Student: Here is the target, a virulence factor domain-containing protein from a Chloroflexota bacterium: MTTYQMLTWHGIPTGVKAKDEHGEARQNLPIRFQAAVDAVATAVGHTETTAYLAGWQWSEPAERDGSAEEVARAVADELVAEYSPERIKALRHEIEQRLRVDADH

And here is the starting antibody Fv: VH: QVQLQQSGPGLVKPSQTLSLTCAISGDSVDSEDYSWNWIRQSPSRGLEWLGRIFYLLGEYNDYALSVKSRITINPDTSKNQFSLQLNSVTPEDTAVYYCARQTMDDGKYVDIWGQGTLVTVSS VL: DIQMTQSPSSLSASVGDRVTITCRASQTLNRKLAWYQQKPGKAPKLLIYAASSLYSGVPSRFSGSGSGTDFTLTISSLQPEDFATYYCQQSALQTTFGQGTKVEIK

The predicted pose of the binder on its target:
Amino acid sequence: MTTYQMLTWHGIPTGVKAKDEHGEARQNLPIRFQAAVDAVATAVGHTETTAYLAGWQWSEPAERDGSAEEVARAVADELVAEYSPERIKALRHEIEQRLRVDADH
Amino acid sequence: QVQLQQSGPGLVKPSQTLSLTCAISGDSVDSEDYSWNWIRQSPSRGLEWLGRIFYLLGEYNDYALSVKSRITINPDTSKNQFSLQLNSVTPEDTAVYYCARQTMDDGKYVDIWGQGTLVTVSS
Amino acid sequence: DIQMTQSPSSLSASVGDRVTITCRASQTLNRKLAWYQQKPGKAPKLLIYAASSLYSGVPSRFSGSGSGTDFTLTISSLQPEDFATYYCQQSALQTTFGQGTKVEIK
Repeated sequence: MTTYQMLTWHGIPTGVKAKDEHGEARQNLPIRFQAAVDAVATAVGHTETTAYLAGWQWSEPAERDGSAEEVARAVADELVAEYSPERIKALRHEIEQRLRVDADH
Repeated sequence: QVQLQQSGPGLVKPSQTLSLTCAISGDSVDSEDYSWNWIRQSPSRGLEWLGRIFYLLGEYNDYALSVKSRITINPDTSKNQFSLQLNSVTPEDTAVYYCARQTMDDGKYVDIWGQGTLVTVSS
Repeated sequence: DIQMTQSPSSLSASVGDRVTITCRASQTLNRKLAWYQQKPGKAPKLLIYAASSLYSGVPSRFSGSGSGTDFTLTISSLQPEDFATYYCQQSALQTTFGQGTKVEIK
């Protein structure tokens, strides 16, 4: 049984790590995911170190059959398929709206 | 299982540097799953977070605005420790100082505290 | 930065009473709120994380609720060992603690 987590910035995934009894495997998502992070951070003014770092976290662990390497690759491929350019655009706008409502700090 | 053990002097003269060290057992200071924090507590001010270090996409420091000009937190991966340096101290820096482990997941909560070190800033 | 305001600053209650402590944040926290108990001379002890999740080993009489900016710690039936000071903590932007609530047993 393998556990996996996504590395996220305010919910935008950028990578996957998976762990089994033999070790850990990682899979980065394509650069367009990091580009989405950068676009939102710029749009809401979260480019200075403190605000930028606050957005990063690991997702809750989930379980899947397979080796750590197989699971990391499979989950990354599913994320790429799920997050079409249209879905990424919608996600960016949702996050921008949420973060602008909180920006009165 | 995981423990934080603090060390450092309990008396510091005004204008000098307060220096403390936190040794980690049962975990690694360069773990991407946690941040390593310094928090202080005085009778009049309660709990005050000072800053942290963490490894996520690189090594980063994050300092509270109130101390940012005076604070440095450094890891030592070879000794599995992290340190606090607070420059130019005054009596207002008198407090019990804690090192602490904080999660880097959805909750980002402190789950492990060091034993605490009373540091008195006095002539 | 995010300011945290606890209410009340102190309270007195009898064993068996239901005790409620509130914490208000200056902006939305997105579940990044924890509650701690501290007894004199000891480090704080985690009770509740992610606003409402009970930490392992913590008695079920402790519960957390709330969302957005308003959060509550409840002790359903106060016990003698619950005499302590309670702190909320936000971690949405850096980390900030509330000023504390001292609970005294009558």

Where do they meet?

Tutor: Mainly on target strands carrying Leu7, Lys17, Arg26, Trp56, Gln57 and Trp58, and on a helical stretch from Thr50 to Ala54. Numbering runs sequentially along each chain, without an antibody scheme. All structures and outcomes here come from scoring predicted complexes, not from measurement.

Student: What does heavy-chain Tyr60His do?

Tutor: Tyr60, in CDR-H2, lies against target Leu53. The modelled interaction gets stronger, so this variant becomes the parent sequence. Histidine keeps that contact, and heavy-chain Glu32 now rests on target Trp58. The smaller ring may let the loops settle better.

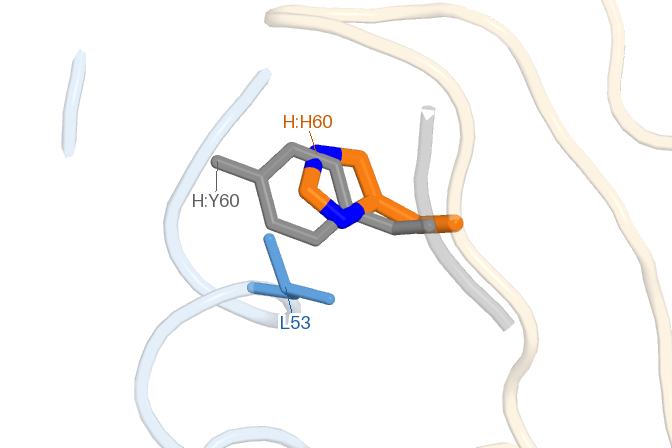
Heavy-chain Tyr60His beside target Leu53, with the old side chain gray, the new one orange and target residues blue. Throughout, dashed lines are the polar contacts of just the one model drawn; the text counts only contacts that most of the models share.

Student: And light-chain Lys32Arg?

Tutor: Lys32, in CDR-L1, hydrogen-bonds to target Gln57. The variant is inferior by the score and is dropped. Arginine keeps the bond and adds one to the backbone of target Ala54, but heavy-chain Leu56 loses contact with target Trp56. Its bulkier tip may disturb the fit.

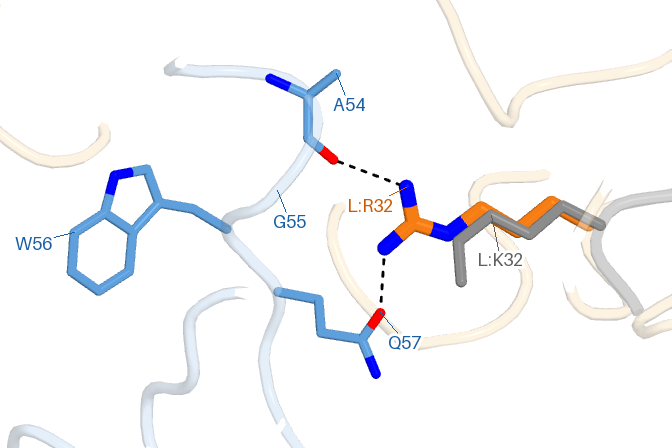
Light-chain Lys32Arg with target Ala54, Gly55, Trp56 and Gln57.

Student: What about heavy-chain Asp106Ala?

Tutor: Asp106, in CDR-H3, also hydrogen-bonds to target Gln57. The score is about level, and aspartate stays. Alanine only grazes target Gln57 and Trp58, while light-chain Leu93 gains contact with target Thr50. The lost bond may be worth little, since water can satisfy such polar groups too.

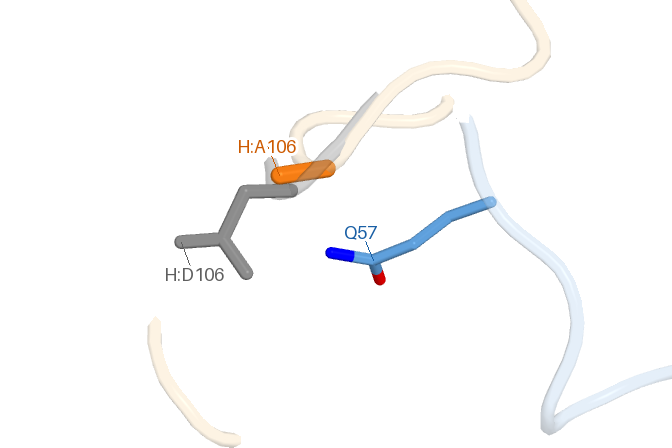
Heavy-chain Asp106Ala near target Gln57.

Student: How does heavy-chain Gly58Arg fare?

Tutor: Gly58, in CDR-H2, has no consistent contact with the target. The modelled interaction weakens, so glycine remains. Arginine finds no lasting partner either. Contacts shift elsewhere, some forming while heavy-chain Leu57 comes off target Trp56. Glycine allows unusual backbone angles, which this loop may need.

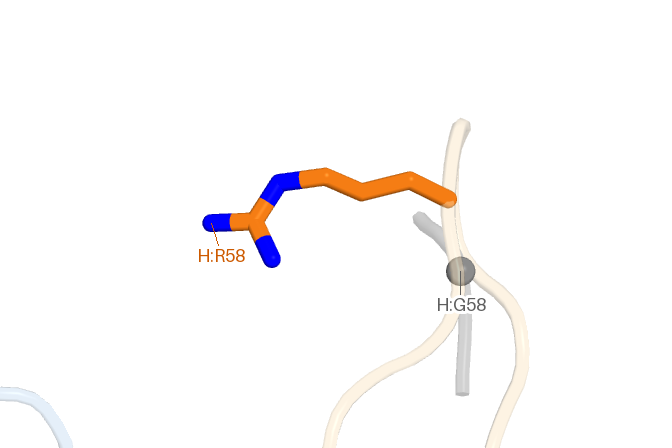
Heavy-chain Gly58Arg, with no target residue close enough to be drawn.

Student: And heavy-chain Leu56Ile?

Tutor: Leu56, in the same loop, sits against target Leu7, Trp56 and Trp58. This variant is superior by the score and becomes the parent sequence. Isoleucine keeps target Leu7 and Trp56 but gives up Trp58, and light-chain Leu93 gains contact with target Thr50. Branching nearer the backbone may give a firmer fit on this hydrophobic patch.

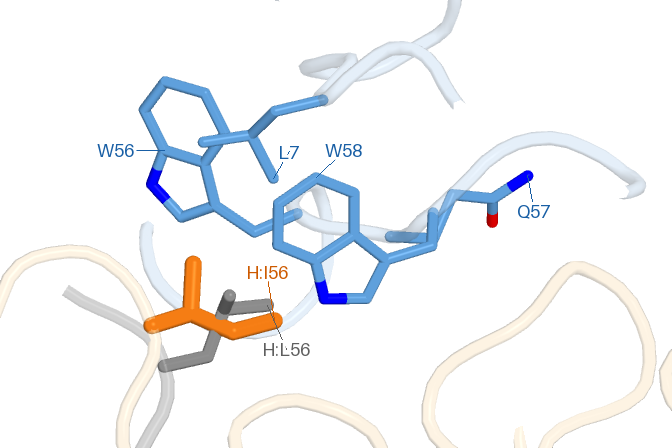
Heavy-chain Leu56Ile with target Leu7, Trp56, Gln57 and Trp58.

Student: What does light-chain Lys32Arg do in this new parent sequence?

Tutor: Lys32 still bonds to target Gln57. The replacement gives a weaker modelled interaction, and lysine is retained. Arginine makes the same bond and nothing is lost elsewhere, so the packing lost earlier cannot be the whole explanation.

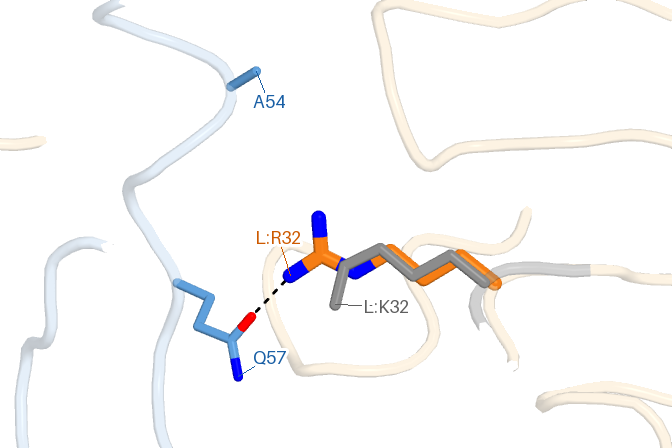
Light-chain Lys32Arg with target Ala54 and Gln57.

Student: What happens with heavy-chain Ile56Thr?

Tutor: Ile56 rests on target Leu7 and Trp56. The modelled interaction gets far weaker, and isoleucine stays. Threonine reaches Leu7 but loses Trp56. It branches as isoleucine does, but it is shorter and carries a hydroxyl, which probably suits this nonpolar surface poorly.

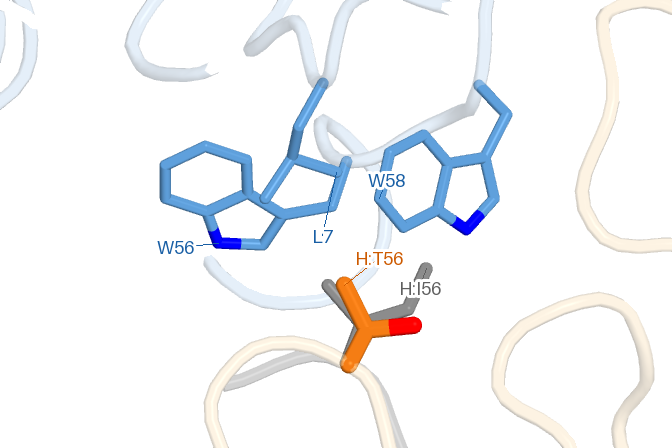
Heavy-chain Ile56Thr with target Leu7, Trp56 and Trp58.

Student: And heavy-chain Met104Tyr?

Tutor: Met104, in CDR-H3, forms a backbone-to-backbone hydrogen bond with target Trp58. By the score the variant is far inferior, and it is discarded. The bond survives, but heavy-chain Glu32 no longer packs against that tryptophan. A broad, rigid ring may crowd a space that flexible methionine can adapt to.

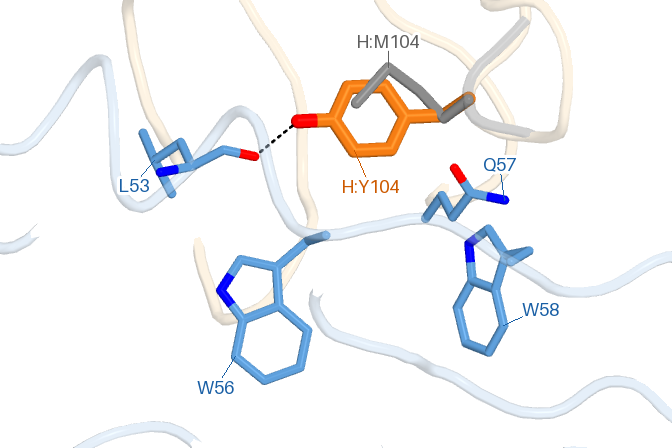
Heavy-chain Met104Tyr with target Leu53, Trp56, Gln57 and Trp58.

Student: What about light-chain Gln94Arg?

Tutor: Gln94, in CDR-L3, leans on target Thr50. The modelled interaction gets weaker, so glutamine is kept. Arginine leans on the same residue, leaving no clear cause in the contacts, though its charge gains no partner.

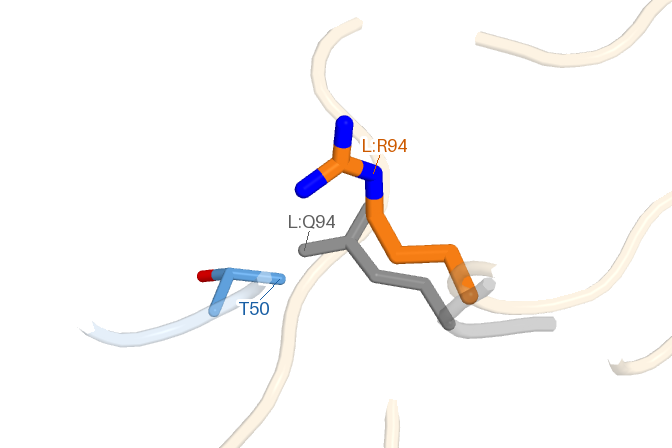
Light-chain Gln94Arg beside target Thr50.

Student: And heavy-chain Leu57Met?

Tutor: Leu57 shares target Leu7 and Trp56 with heavy-chain Ile56. The score hardly moves, and leucine stays. Methionine covers the same residues, suggesting that either nonpolar side chain serves here.

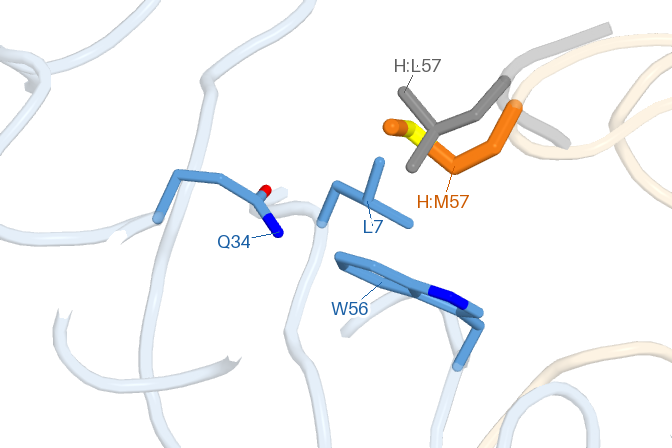
Heavy-chain Leu57Met with target Leu7, Gln34 and Trp56.

Student: How about light-chain Gln94Thr?

Tutor: This replaces the glutamine against target Thr50. The result is inferior by the score and is set aside. Threonine only brushes Thr50, although light-chain Leu93 picks up target Ala51. Taken with the arginine variant, this suggests the position suits a side chain with reach but no charge.

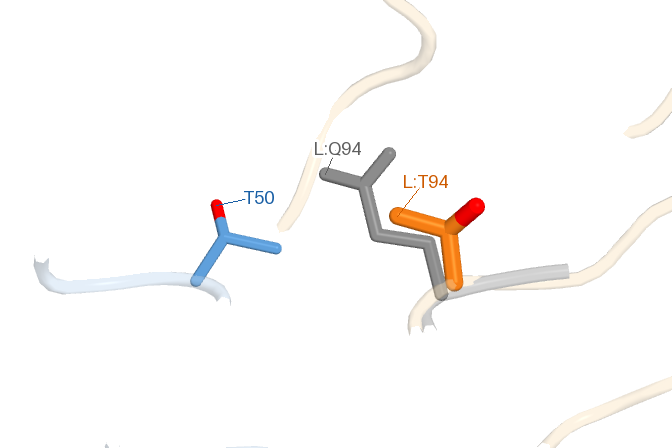
Light-chain Gln94Thr beside target Thr50.

Student: What does heavy-chain Ile56Met do?

Tutor: Ile56 covers target Leu7 and Trp56. With methionine the modelled interaction is weaker, so isoleucine remains. Methionine touches both and also target Trp58, as leucine does. Touching more residues is not necessarily fitting better, and the variants here suggest a need for both nonpolar bulk and branching near the backbone.

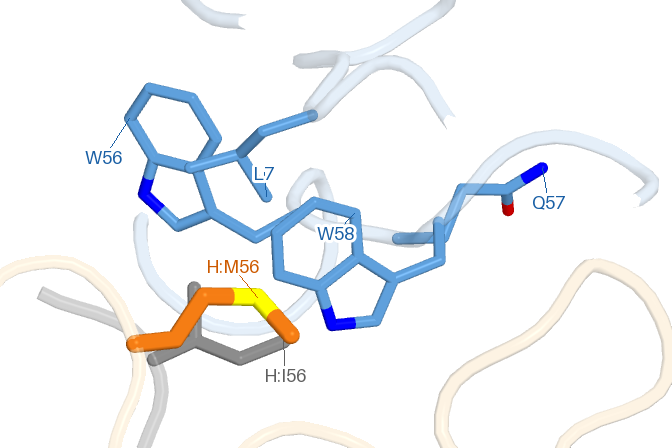
Heavy-chain Ile56Met with target Leu7, Trp56, Gln57 and Trp58.

Student: And light-chain Gln27Lys?

Tutor: Gln27, in CDR-L1, makes only glancing contact with target Asp102. The modelled interaction is essentially unchanged, and the replacement is not adopted. Lysine skims target Asp102 and His105 without forming a salt bridge. An opposite charge nearby seems to offer little unless the two pair up.

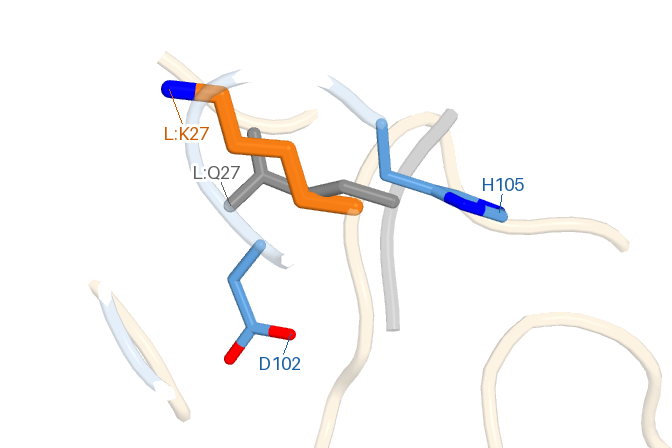
Light-chain Gln27Lys near target Asp102 and His105.

Student: What about heavy-chain Asn61Val?

Tutor: Asn61, in CDR-H2, is at the very edge of target Leu53. The variant scores much like the parent sequence, which stands. Valine is just as marginal, probably too distant for its hydrophobicity to count.

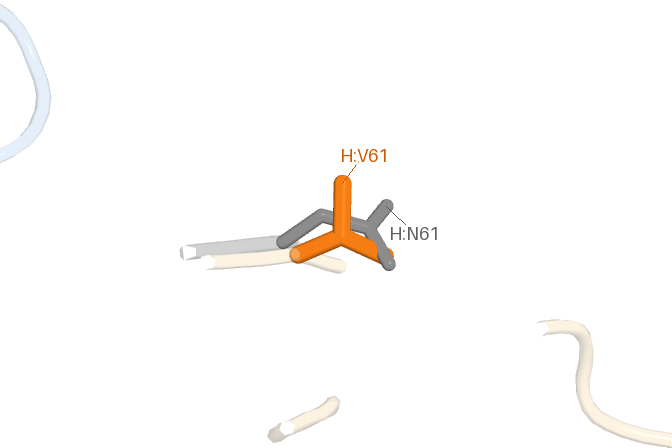
Heavy-chain Asn61Val, with no target residue near enough to be drawn.

Student: And heavy-chain Glu32Asp?

Tutor: Glu32, in CDR-H1, forms a salt bridge with target Arg26, packs against target Trp58 and has a backbone hydrogen bond with it. It also lies near the like charge of target Glu24. The modelled interaction gets stronger, making this the parent sequence. Aspartate keeps the favorable contacts, adds a salt bridge to target Lys17 and is no longer close to Glu24. The shorter side chain probably places the same charge better.

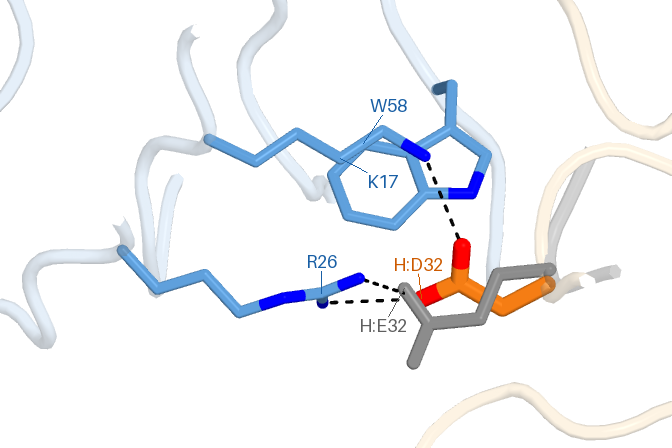
Heavy-chain Glu32Asp with target Lys17, Arg26 and Trp58.

Student: How does heavy-chain Asp106Ala fare in that background?

Tutor: Asp106 still bonds to target Gln57. The score shows no real difference, so aspartate stays. Alanine skims target Gln57 and Trp58, and heavy-chain Asp62 gains contact with target Leu53. Again the hydrogen bond looks dispensable.

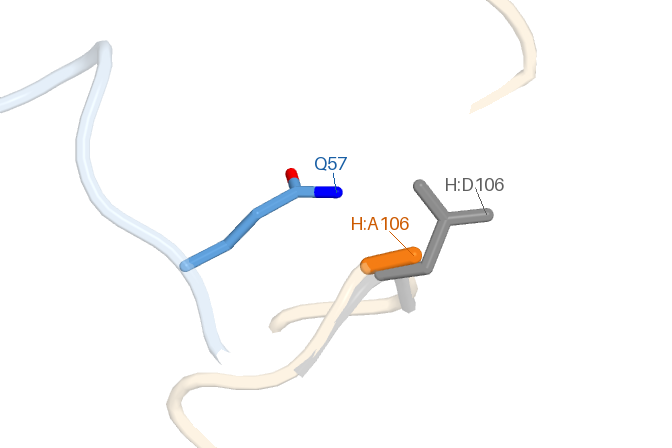
Heavy-chain Asp106Ala near target Gln57.

Student: And light-chain Gln94Arg in the same background?

Tutor: Gln94 still rests on target Thr50. This variant is inferior by the score and is not carried forward. Arginine keeps the contact, and heavy-chain Asp105 is no longer near the like charge of target Glu60, which ought to help. The contacts do not explain the decline.

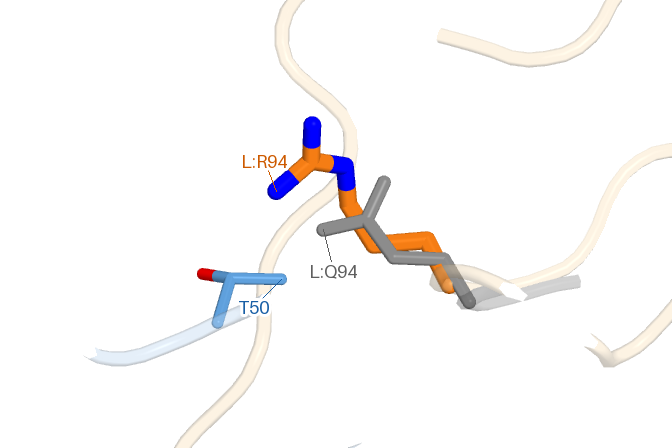
Light-chain Gln94Arg beside target Thr50.

Student: Which design is best overall?

Tutor: Heavy-chain Glu32Asp + Leu56Ile + Tyr60His, with the light chain unchanged. It is far superior to the start by the score, and its interface is predicted with confidence. Its sequence is: VH: QVQLQQSGPGLVKPSQTLSLTCAISGDSVDSDDYSWNWIRQSPSRGLEWLGRIFYILGEHNDYALSVKSRITINPDTSKNQFSLQLNSVTPEDTAVYYCARQTMDDGKYVDIWGQGTLVTVSS VL: DIQMTQSPSSLSASVGDRVTITCRASQTLNRKLAWYQQKPGKAPKLLIYAASSLYSGVPSRFSGSGSGTDFTLTISSLQPEDFATYYCQQSALQTTFGQGTKVEIK

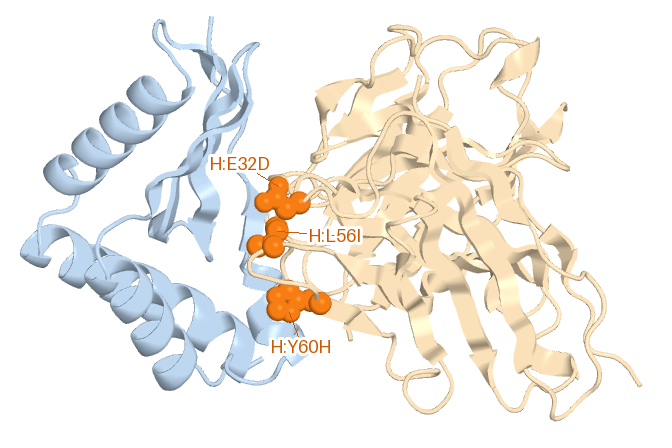
The final complex, with the target pale blue, the binder pale orange and the side chains that differ from the start as orange spheres.

Student: So what does this target want from a binder?

Tutor: The predictions favor nonpolar side chains over target Leu7 and Trp56: isoleucine at heavy-chain 56, and leucine or methionine at heavy-chain 57. Target Leu53 is covered by heavy-chain Phe54 and by heavy-chain 60, where histidine is preferred to tyrosine. Target Lys17, Lys19 and Arg26 pair with heavy-chain Asp32 and Asp33, the shorter acid being favored at 32.

Along the target strand from Trp56 to Trp58, the favored design keeps hydrogen bonds from heavy-chain Met104 and Lys108 and light-chain Lys32. Light-chain Leu93 and Gln94 cover target Thr50. Heavy-chain 61 and 106 and light-chain 27 tolerate the replacements tried, without gain.

The predictions argue most strongly against threonine at heavy-chain 56 and tyrosine at heavy-chain 104. They also disfavor methionine at heavy-chain 56, arginine at heavy-chain 58 or light-chain 32, and arginine or threonine at light-chain 94. On this surface, they reward small adjustments of shape and reach where contact already exists.